The target was a beta-hydroxyacyl-ACP dehydratase from Companilactobacillus.

Target sequence: MTTKPENLIPQRYPFEFIDKFVRVEAGVEASAIKLISINEWFFSQDNPNNLIVPRPFVIEMMAQTGVGAILSLHEGENLNVFFGGIRNAMFFKDIVPGDVLNITVKMKKIKGKVGLGSGIVLRNEVVICKADLIFIIEG

Starting minibinder sequence: DEDVYTFTATLTYDEDEDTLTETLTYDGDEGEPLELYEEMSEIIRLPDGRRARVTMSFYRNKNGEVVKTKREYQFLKN

Backbone model:
Amino acid sequence: MTTKPENLIPQRYPFEFIDKFVRVEAGVEASAIKLISINEWFFSQDNPNNLIVPRPFVIEMMAQTGVGAILSLHEGENLNVFFGGIRNAMFFKDIVPGDVLNITVKMKKIKGKVGLGSGIVLRNEVVICKADLIFIIEG
Amino acid sequence: DEDVYTFTATLTYDEDEDTLTETLTYDGDEGEPLELYEEMSEIIRLPDGRRARVTMSFYRNKNGEVVKTKREYQFLKN
Repeated sequence: MTTKPENLIPQRYPFEFIDKFVRVEAGVEASAIKLISINEWFFSQDNPNNLIVPRPFVIEMMAQTGVGAILSLHEGENLNVFFGGIRNAMFFKDIVPGDVLNITVKMKKIKGKVGLGSGIVLRNEVVICKADLIFIIEG
Repeated sequence: DEDVYTFTATLTYDEDEDTLTETLTYDGDEGEPLELYEEMSEIIRLPDGRRARVTMSFYRNKNGEVVKTKREYQFLKN
């Protein structure tokens, strides 16, 4: 089940760091895809032979995927979800143009106004990044 | 080689400016000044119906790597 990010999350270009949701299970899990283009704005023009996706953007991709999982649970409730924290971030491989990233965030716990999620990023079934994410639910 | 990277993420609210700020920073050798590399703003409508000016700021170290992001939601009056 796929959808465009603008149908689920409020971020728009250039703040959309994922290309589409490929699976959303409300309040439980979301998976998204990001294709890494050589023309991404965050690549440095000063070093064109070493284009590596900066790690904060990878975390943002996971955060937006997790926001989608939470918002899908609360359709029609007009709640806001913000990214509020991160723990145990691990990066195993660099990400370069031409990579196709599969991003999955599983919600581990939603307690009061705090959501805890576990994020993983894959390229060709190889783990690129993992992180624990903290979300703040307002409203 | 497993490297555990330390990132600090904070979420703060400024009542005087009615602004919510998310900051994500790589907690490496701090002491080096960071350069503002790119800043972008857009007005969005939040799910609760409020409008906000969202500004994302990206900071890079001396090696040209983005190591800090800041996202500010300045809530707009209707």

All structures and binding outcomes here were predicted by computer, not measured.

The variant containing A9T and D48F was predicted to bind more loosely than the starting design. Binder Ala9, on the first strand, had rested against target Gly85 and Ile86, while Asp48, in a loop, had hydrogen-bonded to target Asn80. Threonine needs more room and phenylalanine cannot form side-chain hydrogen bonds, but the variant could not be placed reliably on the target, so the cause remained uncertain.

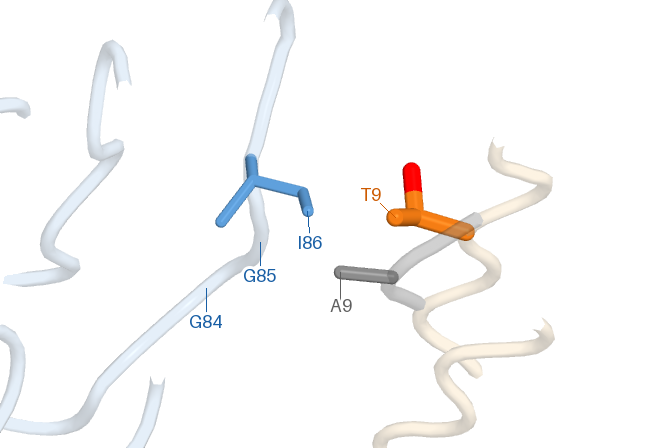
A9T is shown near target Gly84, Gly85 and Ile86, with the old side chain gray, the new one orange and target residues blue. The close-ups each come from a single predicted structure, whose polar contacts are dashed; the text counts only contacts that most of the models share.

For E22H with R60Y, the computed outcome against the running best was a loss. On the binder's second strand, Glu22 had hydrogen-bonded to the backbone of target Phe83; histidine lay against Phe83 and Gly84 without that bond. Position 60 only grazed the target with either side chain. The missing bond was a plausible cause, though neither mutation was tested alone.

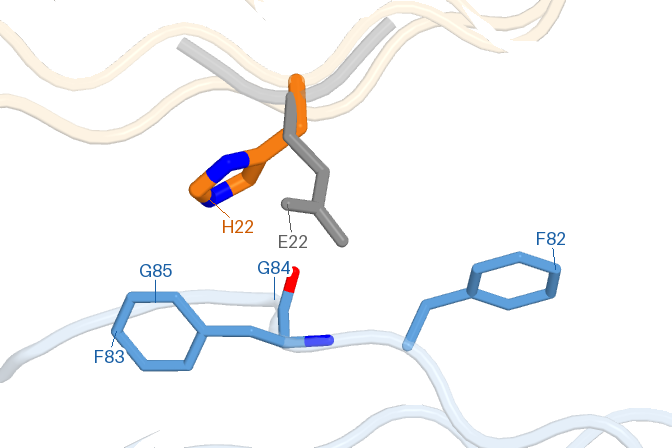
E22H is shown with target Phe82, Phe83, Gly84 and Gly85.

The modelled grip of the Y26E variant tightened. Binder Tyr26, on the second strand, had made no lasting contact, whereas glutamate formed a salt bridge with target Arg55. Pairing opposite charges apparently outweighed a lost contact between binder Ala9 and target Ile86. This variant became the running best.

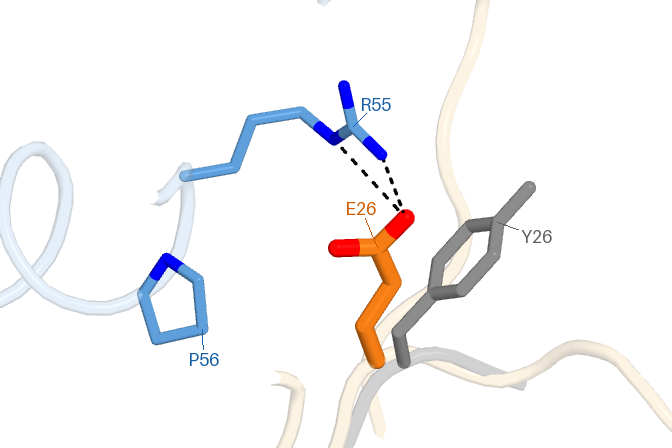
Y26E is shown beside target Arg55 and Pro56.

As a result of L20F, predicted affinity decreased. Binder Leu20, also on the second strand, had leaned on target Phe82. Phenylalanine kept that contact and reached target Glu138, but a salt bridge between binder Arg60 and target Asp46 disappeared. The larger ring may have shifted the fit.

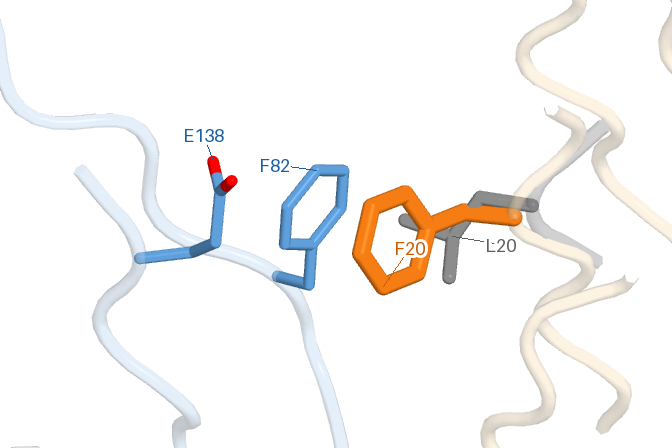
L20F is shown with target Phe82 and Glu138.

The sequence containing D1S and Y5T was expected to bind more loosely than the running best. The binder's first residue only brushed the target in either form. On the first strand, Thr5 kept the hydrogen bonds to target Arg55 and Ala89 and the contact with Phe91, but lost tyrosine's packing against Arg55. That loss may have mattered more than a new salt bridge from binder Asp3 to Arg55.

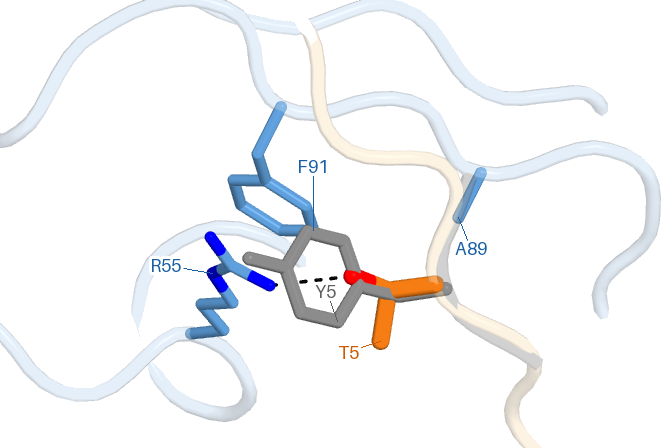
Y5T is shown among target Arg55, Ala89 and Phe91.

Relative to the running best, M56A with V66E gave a large predicted loss. On the binder's fourth strand, Met56 had spanned target Phe15 and Phe17, while alanine reached only Phe15. In a binder loop, Val66 had touched target Pro54 and Phe57, while glutamate kept only Pro54. Each mutation withdrew nonpolar contact from an aromatic ring, so either could have contributed.

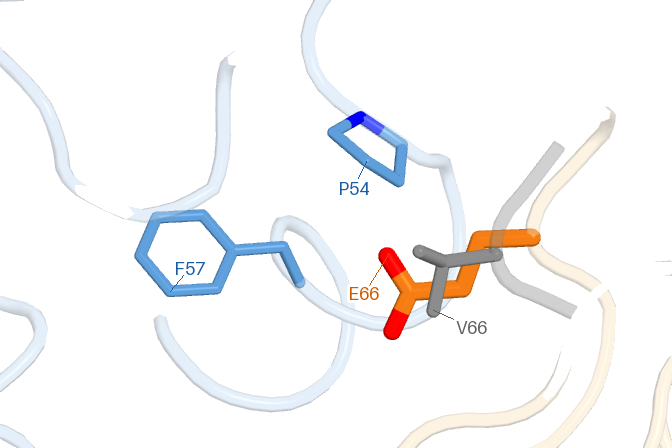
V66E is shown near target Pro54 and Phe57.

With F7L, the binder's computed grip loosened. Phe7 on its first strand had nestled among target Pro56, Ile59, Ile86, Ala89 and Phe91. Leucine retained only Pro56 and Ile86, suggesting that this hydrophobic site needed the size of a ring as well as nonpolar character.

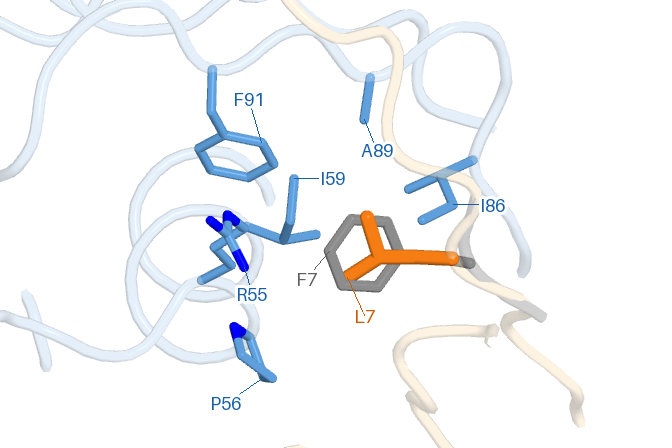
F7L is shown amid target Arg55, Pro56, Ile59, Ile86, Ala89 and Phe91.

After E2Y, predicted affinity held about level. Glu2, in the binder's N-terminal loop, had touched target Phe92, and tyrosine added Met90. The extra contact brought no evident benefit, and the mutation was not kept.

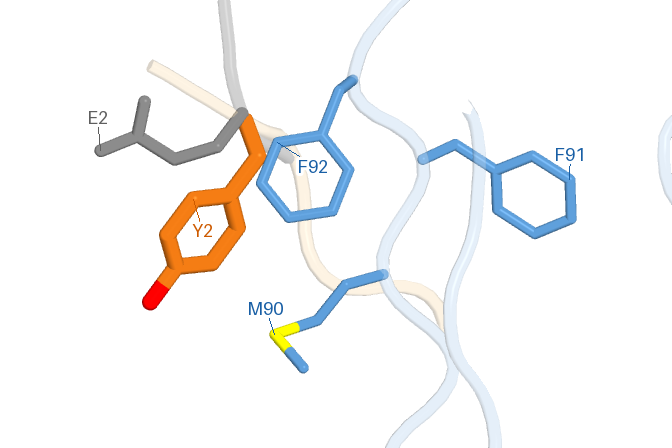
E2Y is shown beside target Met90, Phe91 and Phe92.

The sequence carrying L24I and M56P was predicted to bind less tightly. On the binder's second strand, Ile24 kept leucine's contacts with target Pro56 and Ile59 and added Glu60 and Phe83. Binder Pro56, however, lost methionine's contact with target Phe17, and binder Met40 and Glu42 drew away from target Trp41 and Phe15, respectively. Proline lacks a backbone NH and may have distorted the sheet, although its effect was not isolated.

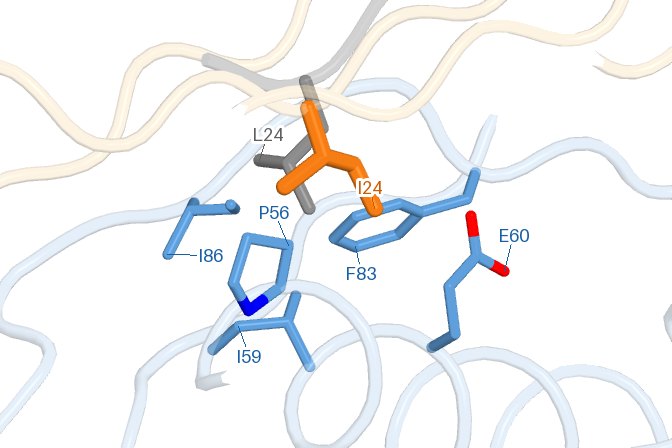
L24I is shown with target Pro56, Ile59, Glu60, Phe83 and Ile86.

The computed outcome for L46S was a large loss against the running best. Leu46, on the binder's third strand, had only skimmed target Asn80, and serine only skimmed Pro10. Elsewhere, binder Tyr5 lost its hydrogen bond to target Arg55, and binder Ala9 and Pro47 parted from target Gly85 and Leu79. Direct contact at position 46 could not explain the drop; leucine perhaps supported the binder's own shape.

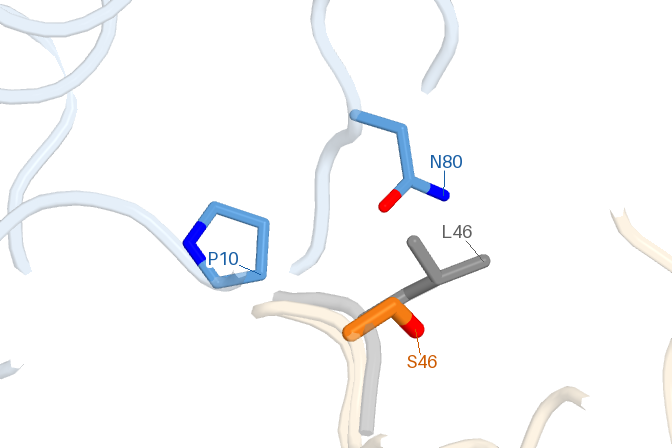
L46S is shown near target Pro10 and Asn80.

The modelled grip of the I44V variant neither tightened nor loosened appreciably. Ile44, on the same binder strand, had made glancing contact with target Pro10, and the shorter valine made no consistent contact. Little appeared to depend on it, and isoleucine stayed.

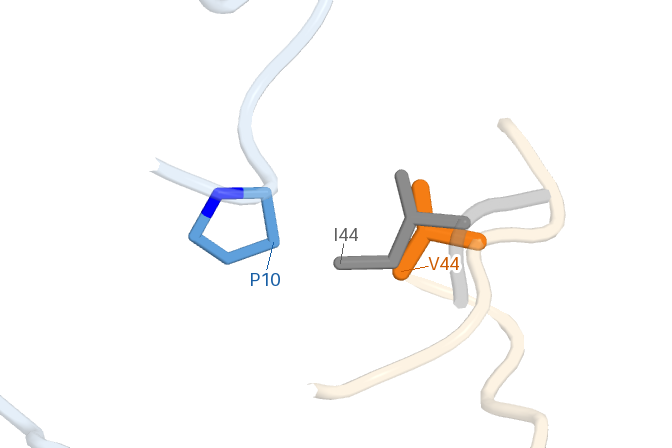
I44V is shown beside target Pro10.

When L20F was combined with E42H, predicted affinity fell sharply. Binder Phe20 still met target Phe82, and His42, on the third strand, met target Phe15 as glutamate had. Because L20F alone had cost less, E42H probably added to the penalty, but the contacts did not reveal why.

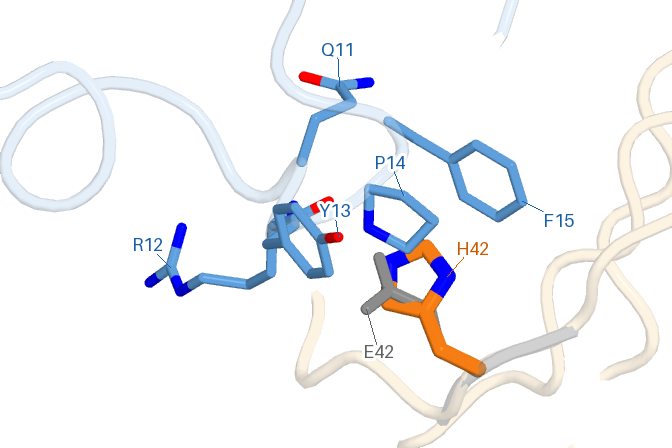
E42H is shown alongside target Gln11, Arg12, Tyr13, Pro14 and Phe15.

The sequence containing E2S and T69I was predicted to bind much more tightly. On the binder's fifth strand, Thr69 had scarcely reached target Pro56, whereas isoleucine settled against both Pro56 and Phe57. Binder Ser2 gave up the contact with target Phe92, which Asp3 took over, and Tyr5 lost its hydrogen bond to target Arg55. Better coverage of a nonpolar patch was a reasonable explanation, but the mutations were never separated. Both joined Y26E in the new running best.

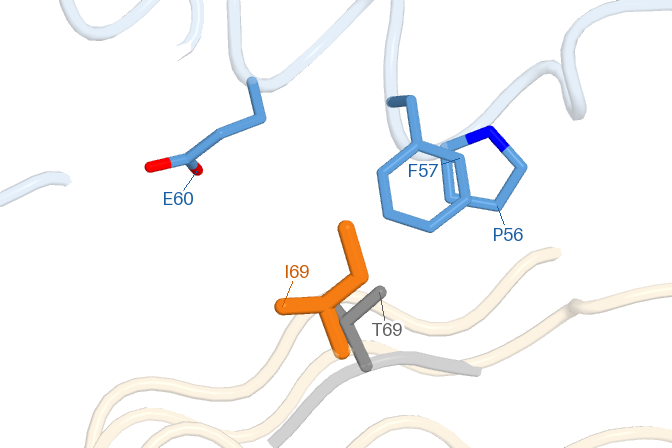
T69I is shown with target Pro56, Phe57 and Glu60.

Compared with this running best, I44E was a wash in the predictions. Where binder Ile44 had grazed target Pro10, glutamate lightly brushed Pro10, Gln11, Arg12 and Phe15 without forming a salt bridge. The position again seemed peripheral, and the mutation was left out.

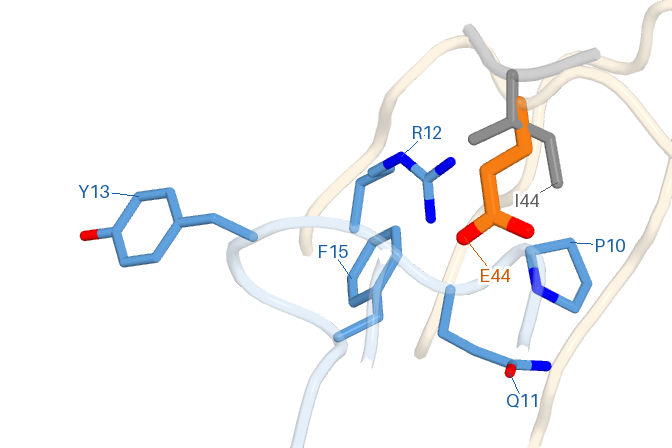
I44E is shown near target Pro10, Gln11, Arg12, Tyr13 and Phe15.

The expected grip of the V66I variant stayed about the same. Isoleucine in this binder loop met target Pro54 and Phe57 just as valine had, so its extra carbon apparently added little. Valine was retained.

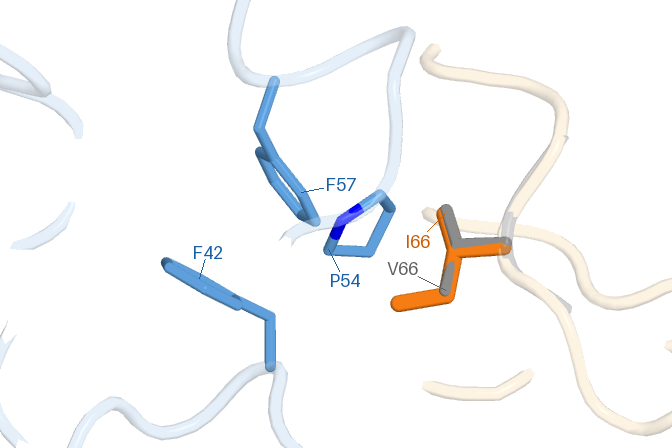
V66I is shown with target Phe42, Pro54 and Phe57.

As a result of I44E and M56K together, computed affinity decreased. Binder Glu44 made only faint contact with target Arg12. Lys56 abandoned methionine's contacts with target Phe15 and Phe17 and merely approached Glu16. Since I44E alone had been neutral, M56K was the likely cause, presumably because a charged side chain suited the aromatic patch poorly.

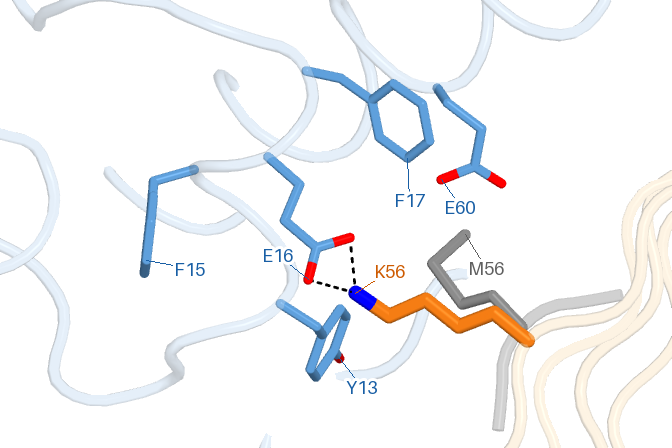
M56K is shown among target Tyr13, Phe15, Glu16, Phe17 and Glu60.

The sequence containing E38K and V66I was predicted to bind with essentially unchanged tightness. Lys38, on the binder's third strand, lay against target Trp41 as glutamate had, and Ile66 preserved valine's contacts. With V66I already neutral alone, the charge at position 38 seemed unimportant. Neither mutation was kept.

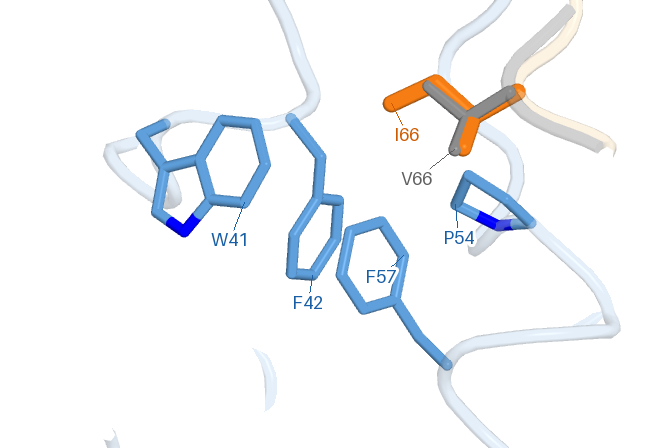
V66I is shown beside target Trp41, Phe42, Pro54 and Phe57.

The best design overall carried E2S, Y26E and T69I. It had a confidently modelled interface and was predicted to bind far more tightly than the starting design.

Final sequence: DSDVYTFTATLTYDEDEDTLTETLTEDGDEGEPLELYEEMSEIIRLPDGRRARVTMSFYRNKNGEVVKIKREYQFLKN

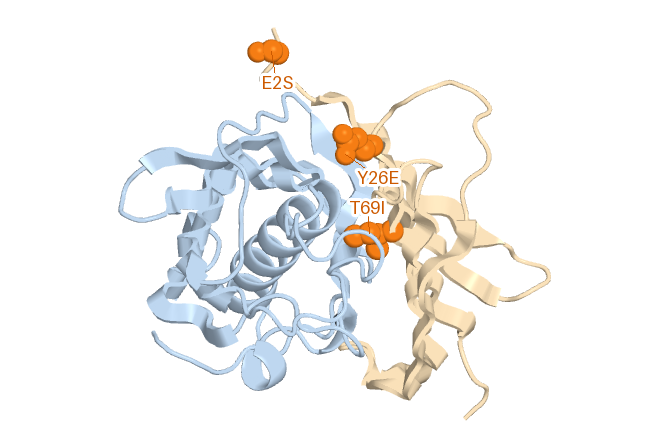
The final complex is shown with the target pale blue, the binder pale orange and the side chains that differ from the start as orange spheres.

Against this target, the predictions favored a binder sheet that covered the hydrophobic patches with well-sized nonpolar side chains. Binder position 7 called for an aromatic ring at the site around target Ile59, Ile86 and Phe91, and position 20 for leucine rather than phenylalanine against target Phe82. Methionine at 56 suited target Phe15 and Phe17, as every variant replacing it fared worse. Valine or isoleucine served at 66, and isoleucine at 69, introduced with Ser2, accompanied the largest predicted gain by covering target Pro56 and Phe57.

Among polar contacts, the predictions favored glutamate at binder position 26, opposite target Arg55. The best design also kept binder Tyr5, Glu22 and Asp48 hydrogen-bonded to target Ala89, Phe83 and Asn80, respectively, and salt bridges from binder Arg50 and Arg71 to target Glu138 and Glu60, though these were not tested individually. Binder positions 2, 38 and 44 tolerated the changes tried. The predictions argued against shrinking or charging the nonpolar side chains that covered the target's aromatic rings, against histidine at 42, and against trading Leu46 for serine, however little that leucine touched the target.